Side-chain recognition between a minibinder and TerB

The target is the tellurite resistance protein TerB from Alphaproteobacteria.

Target sequence: MSTISHQTALVYTMVIVSAADRNMTDSEILTIGEIVRTLPVFRDYDRDLLPTAAADCAAMLGQDEGLEAVLGLIQEALPERLRETAYALACDVAAADESLGQEELRLLEIIRHRLDINRLHAAAIEKGAAARYAHA

Starting minibinder sequence: SKKKKLRKRLEKKLKKLAKKIKKKLEEKGLSDEEIDEMVDEFIEELRELIDELAEEDLWALLTYIMFAIMFDLMPRARKKFRKFIKKLKQ

Modelled complex:
């Protein structure tokens, strides 16, 4: 079984949240794009691969047991020190959308458990994302 | 139907993609005639693909195109796109 890079795993994590109701919005795609463009973990990432990575993830999510397959690839690819980074990026994508749906909340819970994120740290990360994407 | 909605969304995105590619080619100094011919041929290839693909693969294609538009990747990423298309057709 092939593994993916840690950068691709972070992309998959964000795509899971944005594809929660199978209706990925321009706003969510813009947020993912800005994250990949600006965060240090993506400094040496070939951004020309982003459409391929996102589409590969979407294709897997469309198959039976697809979420479990994608989560497995993410879990295998992420070093422990990037698990909270992955959760933070998922929260940013969720927060950037003006309405936070029940499906997005369910997926964040699944991601938190699968990446073994400390509950207190998860709450802090969630609060930080809400603060960054607040509207005046 | 879901496929009909996806096809409609894809057509809207194809028009936007065509505009972005044309603008990029104009910056490279190609003539309007060369640009129109290249872009029309490319878009027609995509329309034929949309007719062939199952609903799940249309979702993947739509995802690809939305990201490509945002990052303004065509025509630069044309080789990567064709490789992705080959995977969808298997």
């Amino acid at each position: 079984m092939s593994t993916i890079s840690h950068q691709t795993a972070l992309v998959y994590t964000m795509v899971i949240v944005s594809a929660a109701d199978r209706n990925m919005t321009d706003s969510e795609i813009l947020t993912i794009g800005e994250i990949v463009r600006t965060l240090p973990v993506f400094r040496d990432y070939d951004r020309d691969l982003l459409p391929t990575a996102a589409a590969d993830c979407a294709a897997m999510l469309g198959q039976d047991e697809g979420l479990e397959a994608v989560l497995g690839l993410i879990q295998e690819a992420l070093p422990e020190r990037l698990r909270e980074t992955a959760y933070a990026l998922a929260c940013d994508v969720a927060a950037a959308d003006e309405s936070l749906g029940q499906e997005e909340l369910r997926l964040l819970e699944i991601i938190r458990h699968r990446l073994d994120i400390n509950r207190l740290h998860a709450a802090a990360i969630e609060k930080g994302a809400a603060a960054r994407y607040a509207h005046a | 139907s879901k496929k009909k909605k996806l096809r409609k969304r894809l057509e809207k995105k194809l028009k936007k993609l065509a505009k972005k590619i044309k603008k990029k080619l104009e910056e490279k100094g190609l003539s309007d005639e060369e640009i129109d011919e290249m872009v029309d041929e490319f878009i027609e290839e995509l329309r034929e693909l949309i007719d062939e693909l199952a609903e799940e693969d249309l979702w993947a294609l739509l995802t690809y195109i939305m990201f490509a538009i945002m990052f303004d990747l065509m025509p630069r990423a044309r080789k990567k796109f064709r490789k992705f298309i080959k995977k969808l057709k298997q």

All structures and binding effects described here are computed predictions, and none has been measured.

The first mutant carries F67L, in helix 3 of the binder, and its predicted affinity is lower than that of the starting design, the initial baseline. The phenylalanine lies against a largely nonpolar patch formed by target M24, I29, I32, L50, P51 and A54. Leucine retains I29, L50 and P51 but loses the rest, and binder T63 parts from target A58. Since both side chains are hydrophobic, the likely difference is the reach of the broad, flat ring. F67 stays.

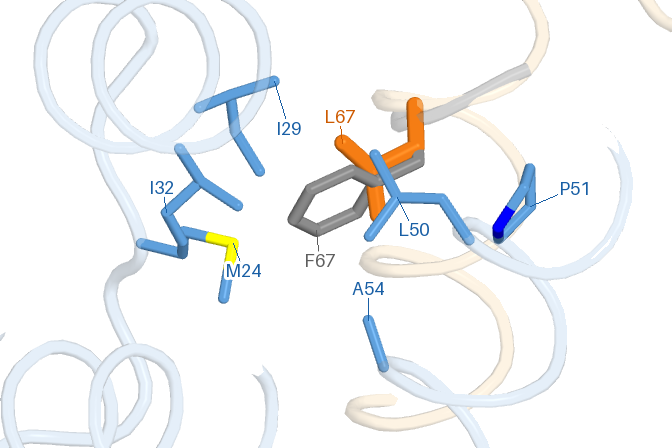
F67L beside target M24, I29, I32, L50, P51 and A54, with the old side chain in gray, the new one in orange and target residues in blue. Throughout, dashed lines are the polar contacts of just the one model drawn; the text goes by what most predictions agree on, which may be fewer bonds.

Combining W59Y in helix 3 with F71V in the following loop is predicted to boost binding. W59 rests on target A19, R22, M24 and A58. Tyrosine keeps R22 and A58 and forms a hydrogen bond to the M24 backbone, so it supplies both an aromatic face and a polar link. At binder position 71, valine keeps target L50 and exchanges G33 for P51. Nearby, binder A68 reaches target P51, binder M70 shifts from target L30 to G33, and binder K80 leaves target D48. The smaller side chains may let the helix settle more comfortably, though their contributions cannot be separated. This mutant becomes the baseline.

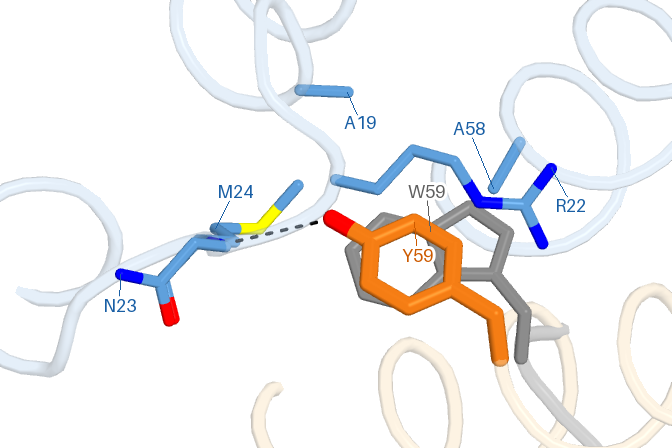
W59Y with target A19, R22, N23, M24 and A58.

With K13M and Y64F, predicted affinity is essentially unchanged. Methionine in binder helix 1 gives up the salt bridge between K13 and target D26, and binder T63 loses target M24. Phenylalanine in helix 3 covers target P51, T52 and A55 just as tyrosine does. Unless opposing effects cancel, neither the salt bridge nor the tyrosine hydroxyl appears to contribute much. Neither mutation is kept.

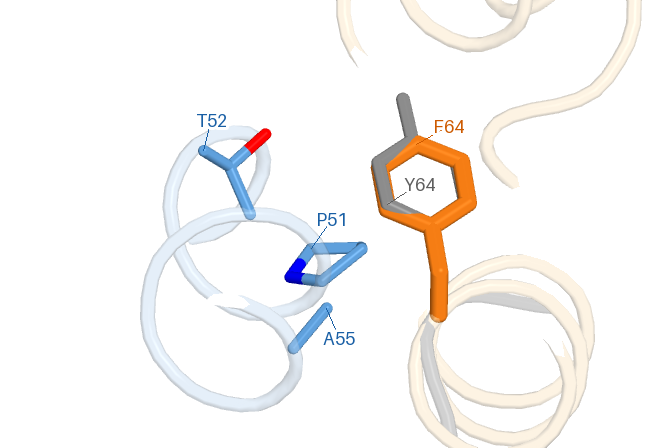
Y64F with target P51, T52 and A55.

The pair F67L and A68Q makes the modelled interaction much weaker. In the baseline, binder F67 covers the nonpolar patch while its neighbor A68 touches target P51. The mutant cannot be placed reliably on the target, so its contacts are unknown. F67L alone has a milder effect on the starting design, which suggests that a long, polar glutamine fits poorly where alanine sits against the proline. The baseline stands.

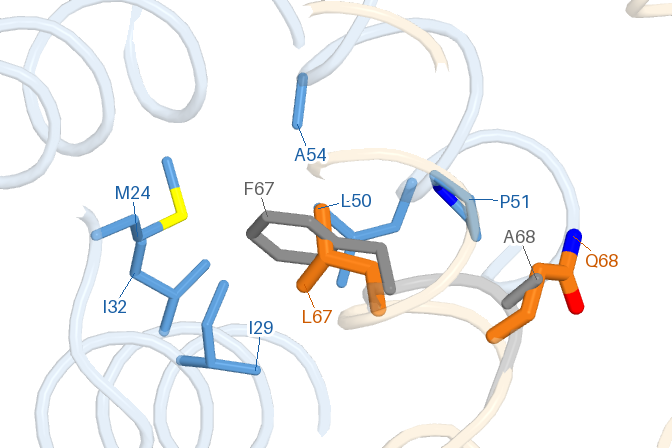
F67L and A68Q with target M24, I29, I32, L50, P51 and A54.

When R9M is combined with T63W, the modelled interface deteriorates. R9, in binder helix 1, hydrogen-bonds to target N23 and the M24 backbone, and methionine makes no lasting contact in its place. In helix 3, T63 fits against target M24, A54, A55 and A58; tryptophan loses A55 but extends to V15, S18 and A19. Target M24 also gains binder L62 and M66 as neighbors while losing F67. The lost hydrogen bonds or this disturbance by a bulky ring could be responsible, and the wider coverage does not compensate. Both mutations are dropped.

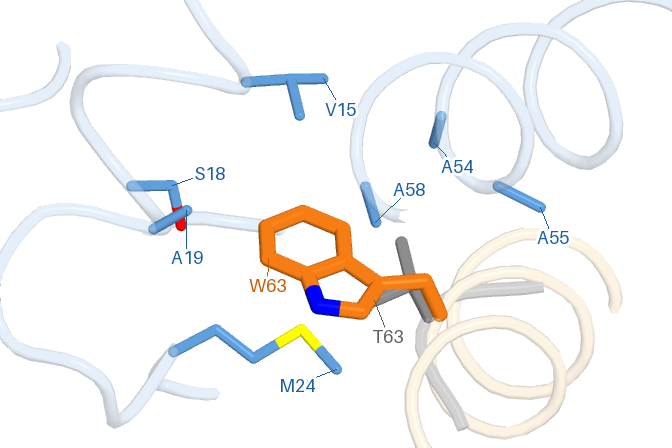
T63W with target V15, S18, A19, M24, A54, A55 and A58.

E55V, in helix 3 of the binder, is predicted to be harmless. The glutamate only grazes target R22, and valine has no persistent partner. Opposite charges in such loose proximity seem to add little. With nothing gained, the baseline keeps E55.

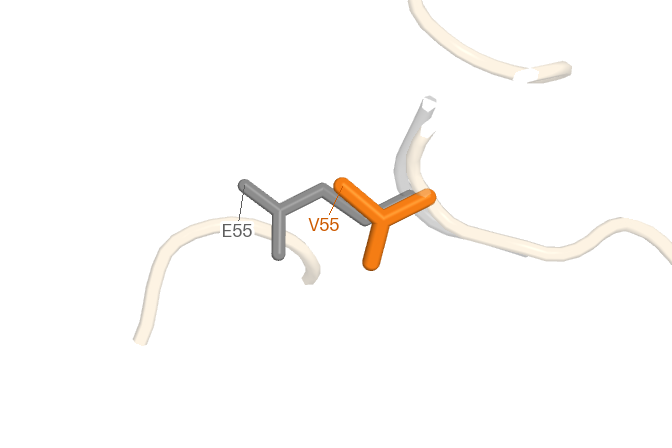
E55V, with no target residue near enough to be drawn.

Predicted affinity is higher for the mutant carrying Y64L and A77V. Leucine in binder helix 3 meets the same target residues as tyrosine, P51, T52 and A55, and binder A60 gains target A58. Position 77, in helix 4, has no regular contact with the target as either alanine or valine. These contacts do little to explain the gain, although valine might improve packing within the binder. Both mutations enter the baseline.

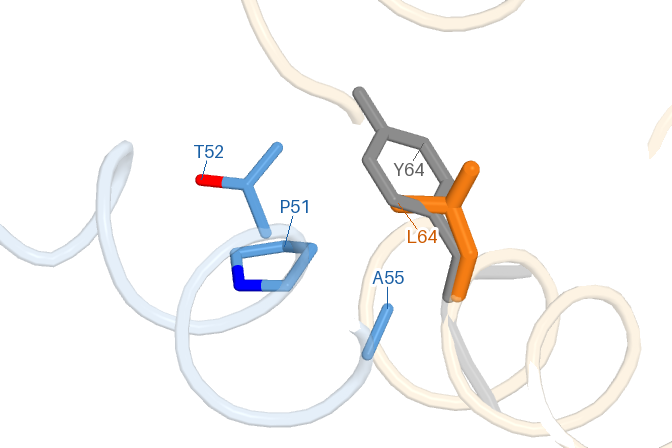
Y64L with target P51, T52 and A55.

F67L together with A68P is predicted to diminish binding severely. Binder F67 fills the nonpolar patch in the baseline, and A68 just brushes target P51, but the mutant has no dependable binding arrangement. Proline lacks the backbone NH that a helix uses for hydrogen bonding and may distort the end of helix 3. As with glutamine, replacing the small, helix-favoring alanine seems to compound the loss of the ring, although neither mutation at 68 is tested alone. The mutant is set aside.

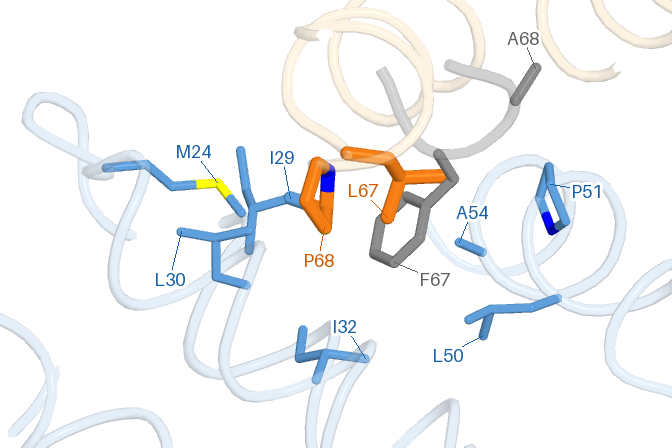
F67L and A68P with target M24, I29, L30, I32, L50, P51 and A54.

Two mutations in helix 3, M66Q and M70L, make the modelled interaction weaker. Glutamine preserves the contact of binder M66 with target I29 and adds a hydrogen bond to the target M24 backbone, but binder R9 loses its own bond to that backbone. Leucine at 70 keeps target I29 and trades G33 for D26 and L30. Binder Y59 and A60 both leave target A58, while binder R76 forms a salt bridge with target D48. The new polar links apparently fail to repay the lost bond and altered packing. Both methionines remain.

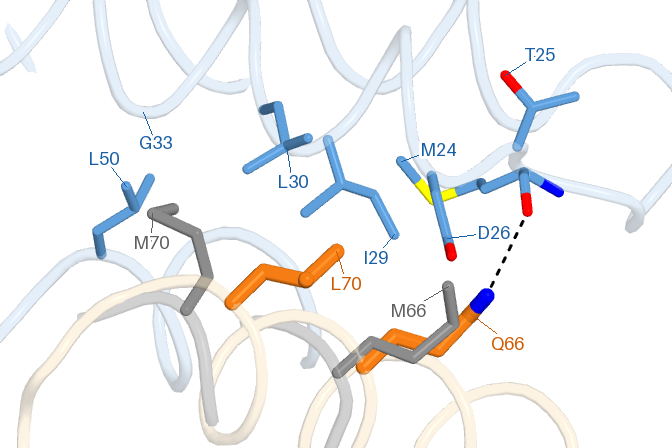
M70L and M66Q with target M24, T25, D26, I29, L30, G33 and L50.

The modelled interface improves with M74S, in the binder loop between helices 3 and 4. Methionine leans on target P51, whereas serine hydrogen-bonds to target D48. Helix 4 gains contacts as well: binder R76 forms a salt bridge with target D46, binder V77 meets target D48, and binder K80 meets target L49. A small hydroxyl side chain suits this acidic edge of the site, and removing bulk may allow the helix to approach. Here the gain belongs to a single mutation, which joins the baseline.

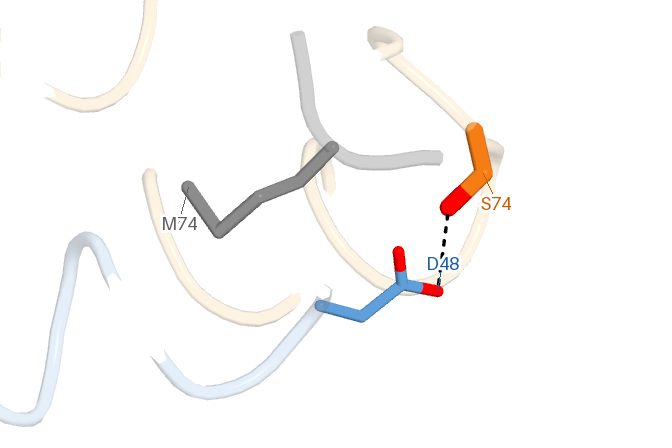
M74S with target D48, the old binder being superimposed on the new pose.

Predicted affinity is far lower with Y59G and M66K, both in helix 3. In this baseline, binder Y59 lies against target A19, R22 and A58; glycine abandons them and is also a poor helix former. Lysine at 66 keeps target I29 and hydrogen-bonds to N23 and the M24 backbone. As with glutamine there, binder R9 loses its bond to M24, hinting at competition for the same backbone. Binder E56 and T63 lose target G62 and M24, respectively, while binder F81 gains target P51. Removing the ring plausibly accounts for much of the damage, but the effects are not separable. Neither mutation is retained.

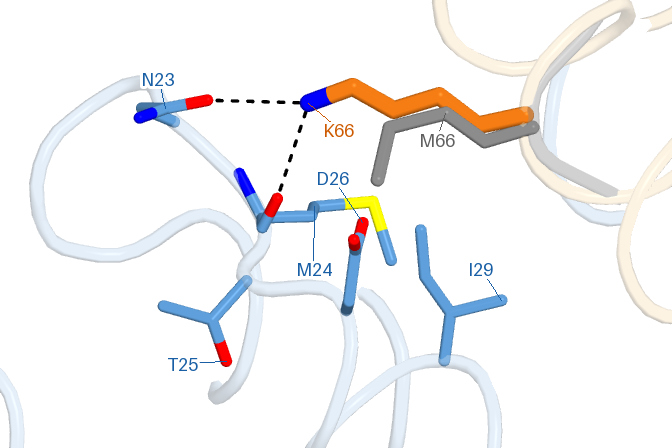
M66K with target N23, M24, T25, D26 and I29.

F67M with V71L is predicted to be harmful. Methionine at binder position 67 reaches target I29, P51 and A54 but misses M24, I32 and L50. Leucine in the binder loop takes up target I29 and L50, where valine touches P51. Binder M70 moves from target G33 to D26, binder L73 meets target P51, and the binder S74 backbone bonds to target D48. A flexible chain and a larger neighbor seem unable to replace the fit of the phenyl ring, and the baseline is unchanged.

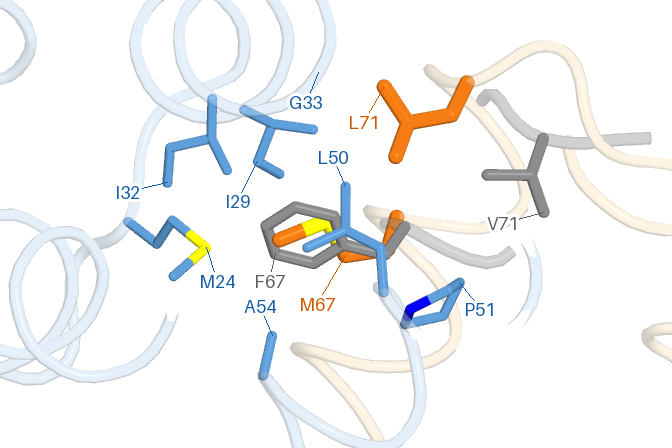
F67M and V71L with target M24, I29, I32, G33, L50, P51 and A54.

L64F leaves the modelled interaction about as strong as before. Either side chain in binder helix 3 covers target P51, T52 and A55. Binder A68 gains target P51, while binder K80 and F84 lose target L49 and D56, respectively. This surface appears to accept aliphatic and aromatic partners alike, which raises the possibility that A77V contributes to the earlier gain alongside Y64L. Leucine is kept.

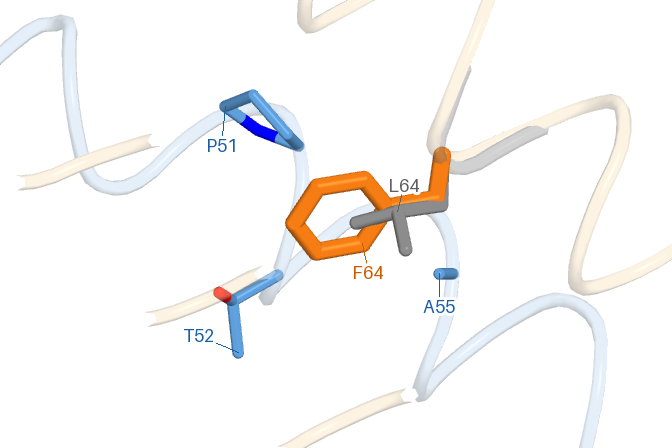
L64F with target P51, T52 and A55.

K2R, near the start of binder helix 1, is predicted to be neutral. Lysine makes only glancing contact with target D21, and arginine finds no stable partner. The charge is conserved and the position is peripheral, which fits the lack of effect. K2 remains.

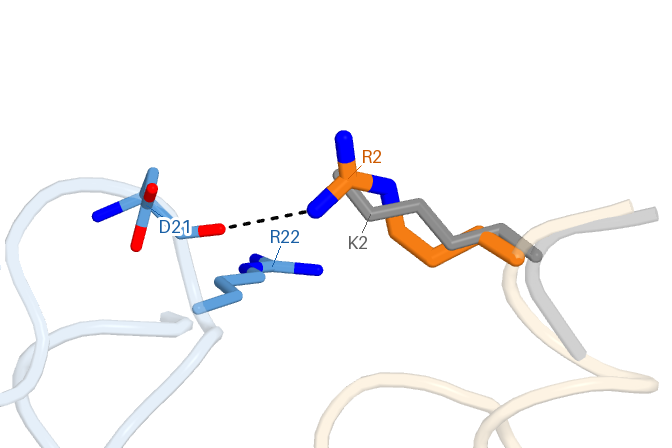
K2R with target D21 and R22.

The modelled interface deteriorates sharply with R9K and E56F. Lysine in binder helix 1 preserves the hydrogen bond from R9 to the target M24 backbone. In helix 3, phenylalanine keeps the contact of E56 with target G62 and adds R22, while binder M70 loses target G33. These modest changes do not explain so large a decline. Removing an acid near target R22, or replacing the versatile guanidinium group of binder R9, may matter. The pair is discarded.

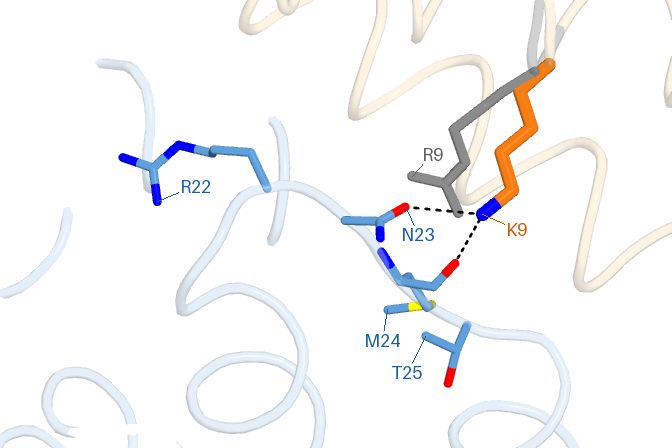
R9K with target R22, N23, M24 and T25.

A60L, in helix 3, is predicted to diminish binding. Binder A60 sits against target A59, and leucine touches both A58 and A59. Binder T63 then loses target A58, and binder E56 leaves target G62 for a salt bridge with R22, while binder A68 gains target P51. The larger side chain probably acts as a wedge where the two helices approach closely. Alanine stays.

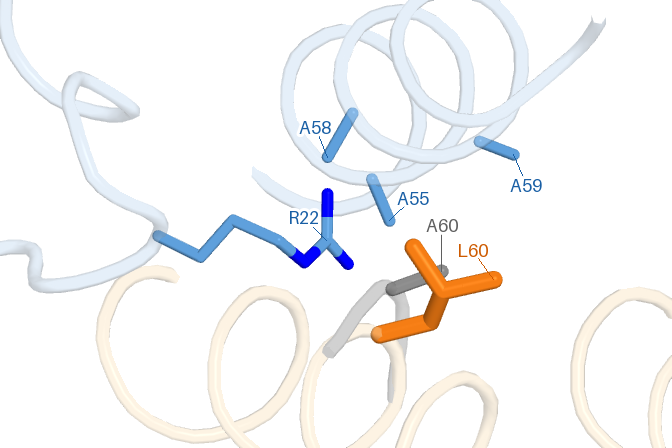
A60L with target R22, A55, A58 and A59.

For K23S with F67V, predicted affinity is lower. Binder position 23, in helix 1, has no sustained target contact in either form. Valine at 67 holds target I29, L50 and P51 but falls short of M24, I32 and A54, making it the likelier cause. Valine, leucine and methionine all miss M24 and I32, which suggests that spanning the whole patch matters. The baseline is retained.

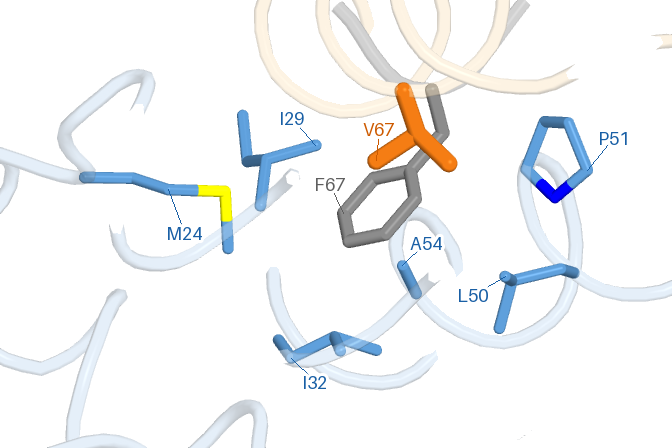
F67V with target M24, I29, I32, L50, P51 and A54.

K2R combined with D72Q has no appreciable effect on predicted binding. Binder K2 skims target D21, whereas arginine now lies against the like-charged target R22. In the binder loop, D72 is marginally in contact with target D48, and glutamine has no settled partner. Neither the new pairing of like charges nor the removal of the old one seems important at these margins, and neither mutation is adopted.

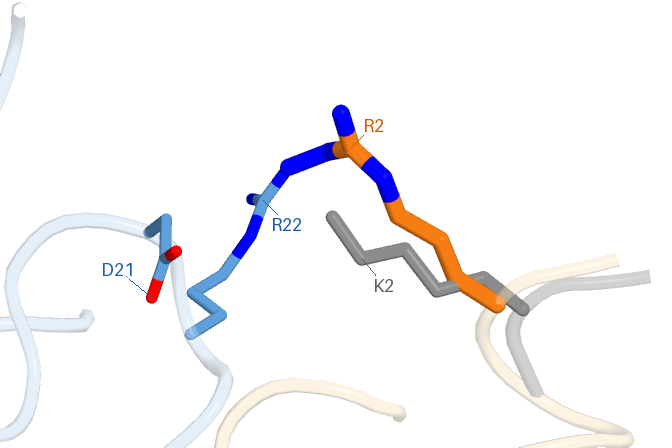
K2R with target D21 and R22.

The best design overall is therefore the baseline carrying W59Y, Y64L, F71V, M74S and A77V. Its predicted affinity is much higher than that of the starting design, and its interface is modelled with confidence.

Final sequence: SKKKKLRKRLEKKLKKLAKKIKKKLEEKGLSDEEIDEMVDEFIEELRELIDELAEEDLYALLTLIMFAIMVDLSPRVRKKFRKFIKKLKQ

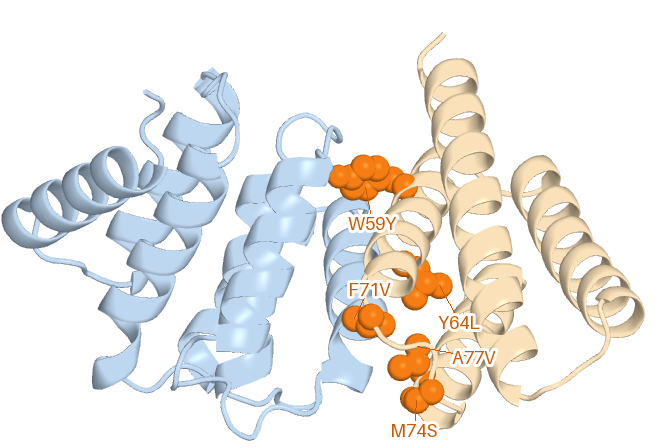
The final complex, with the target in pale blue, the binder in pale orange and side chains that differ from the start as orange spheres.

The predictions favor a binder whose helix 3 fits closely over the nonpolar surface of TerB. At its center they favor phenylalanine at binder position 67, spanning target M24, I29, I32, L50, P51 and A54. Around it, the preferred binder residues are tyrosine at 59 against target A19, R22 and A58, a small alanine at 60, and either leucine or phenylalanine at 64 over target P51, T52 and A55. Evidence from paired mutations also supports keeping binder T63, M66, A68, M70 and V71, along with E56 and the R9 hydrogen bond to the target M24 backbone. At the acidic edge, serine at binder position 74 is favored for its bond to target D48, accompanied by binder V77 and by R76 pairing with target D46.

Binder positions 2, 13, 55 and 72 appear tolerant of the substitutions tried. The models disfavor smaller or more flexible side chains at binder position 67 and added bulk at 60. With less certainty, they disfavor tryptophan at 63, phenylalanine at 56, glycine at 59, polar chains at 66, and glutamine or proline at 68. Extra contacts are not in themselves predicted to help, particularly when they displace ones that already fit.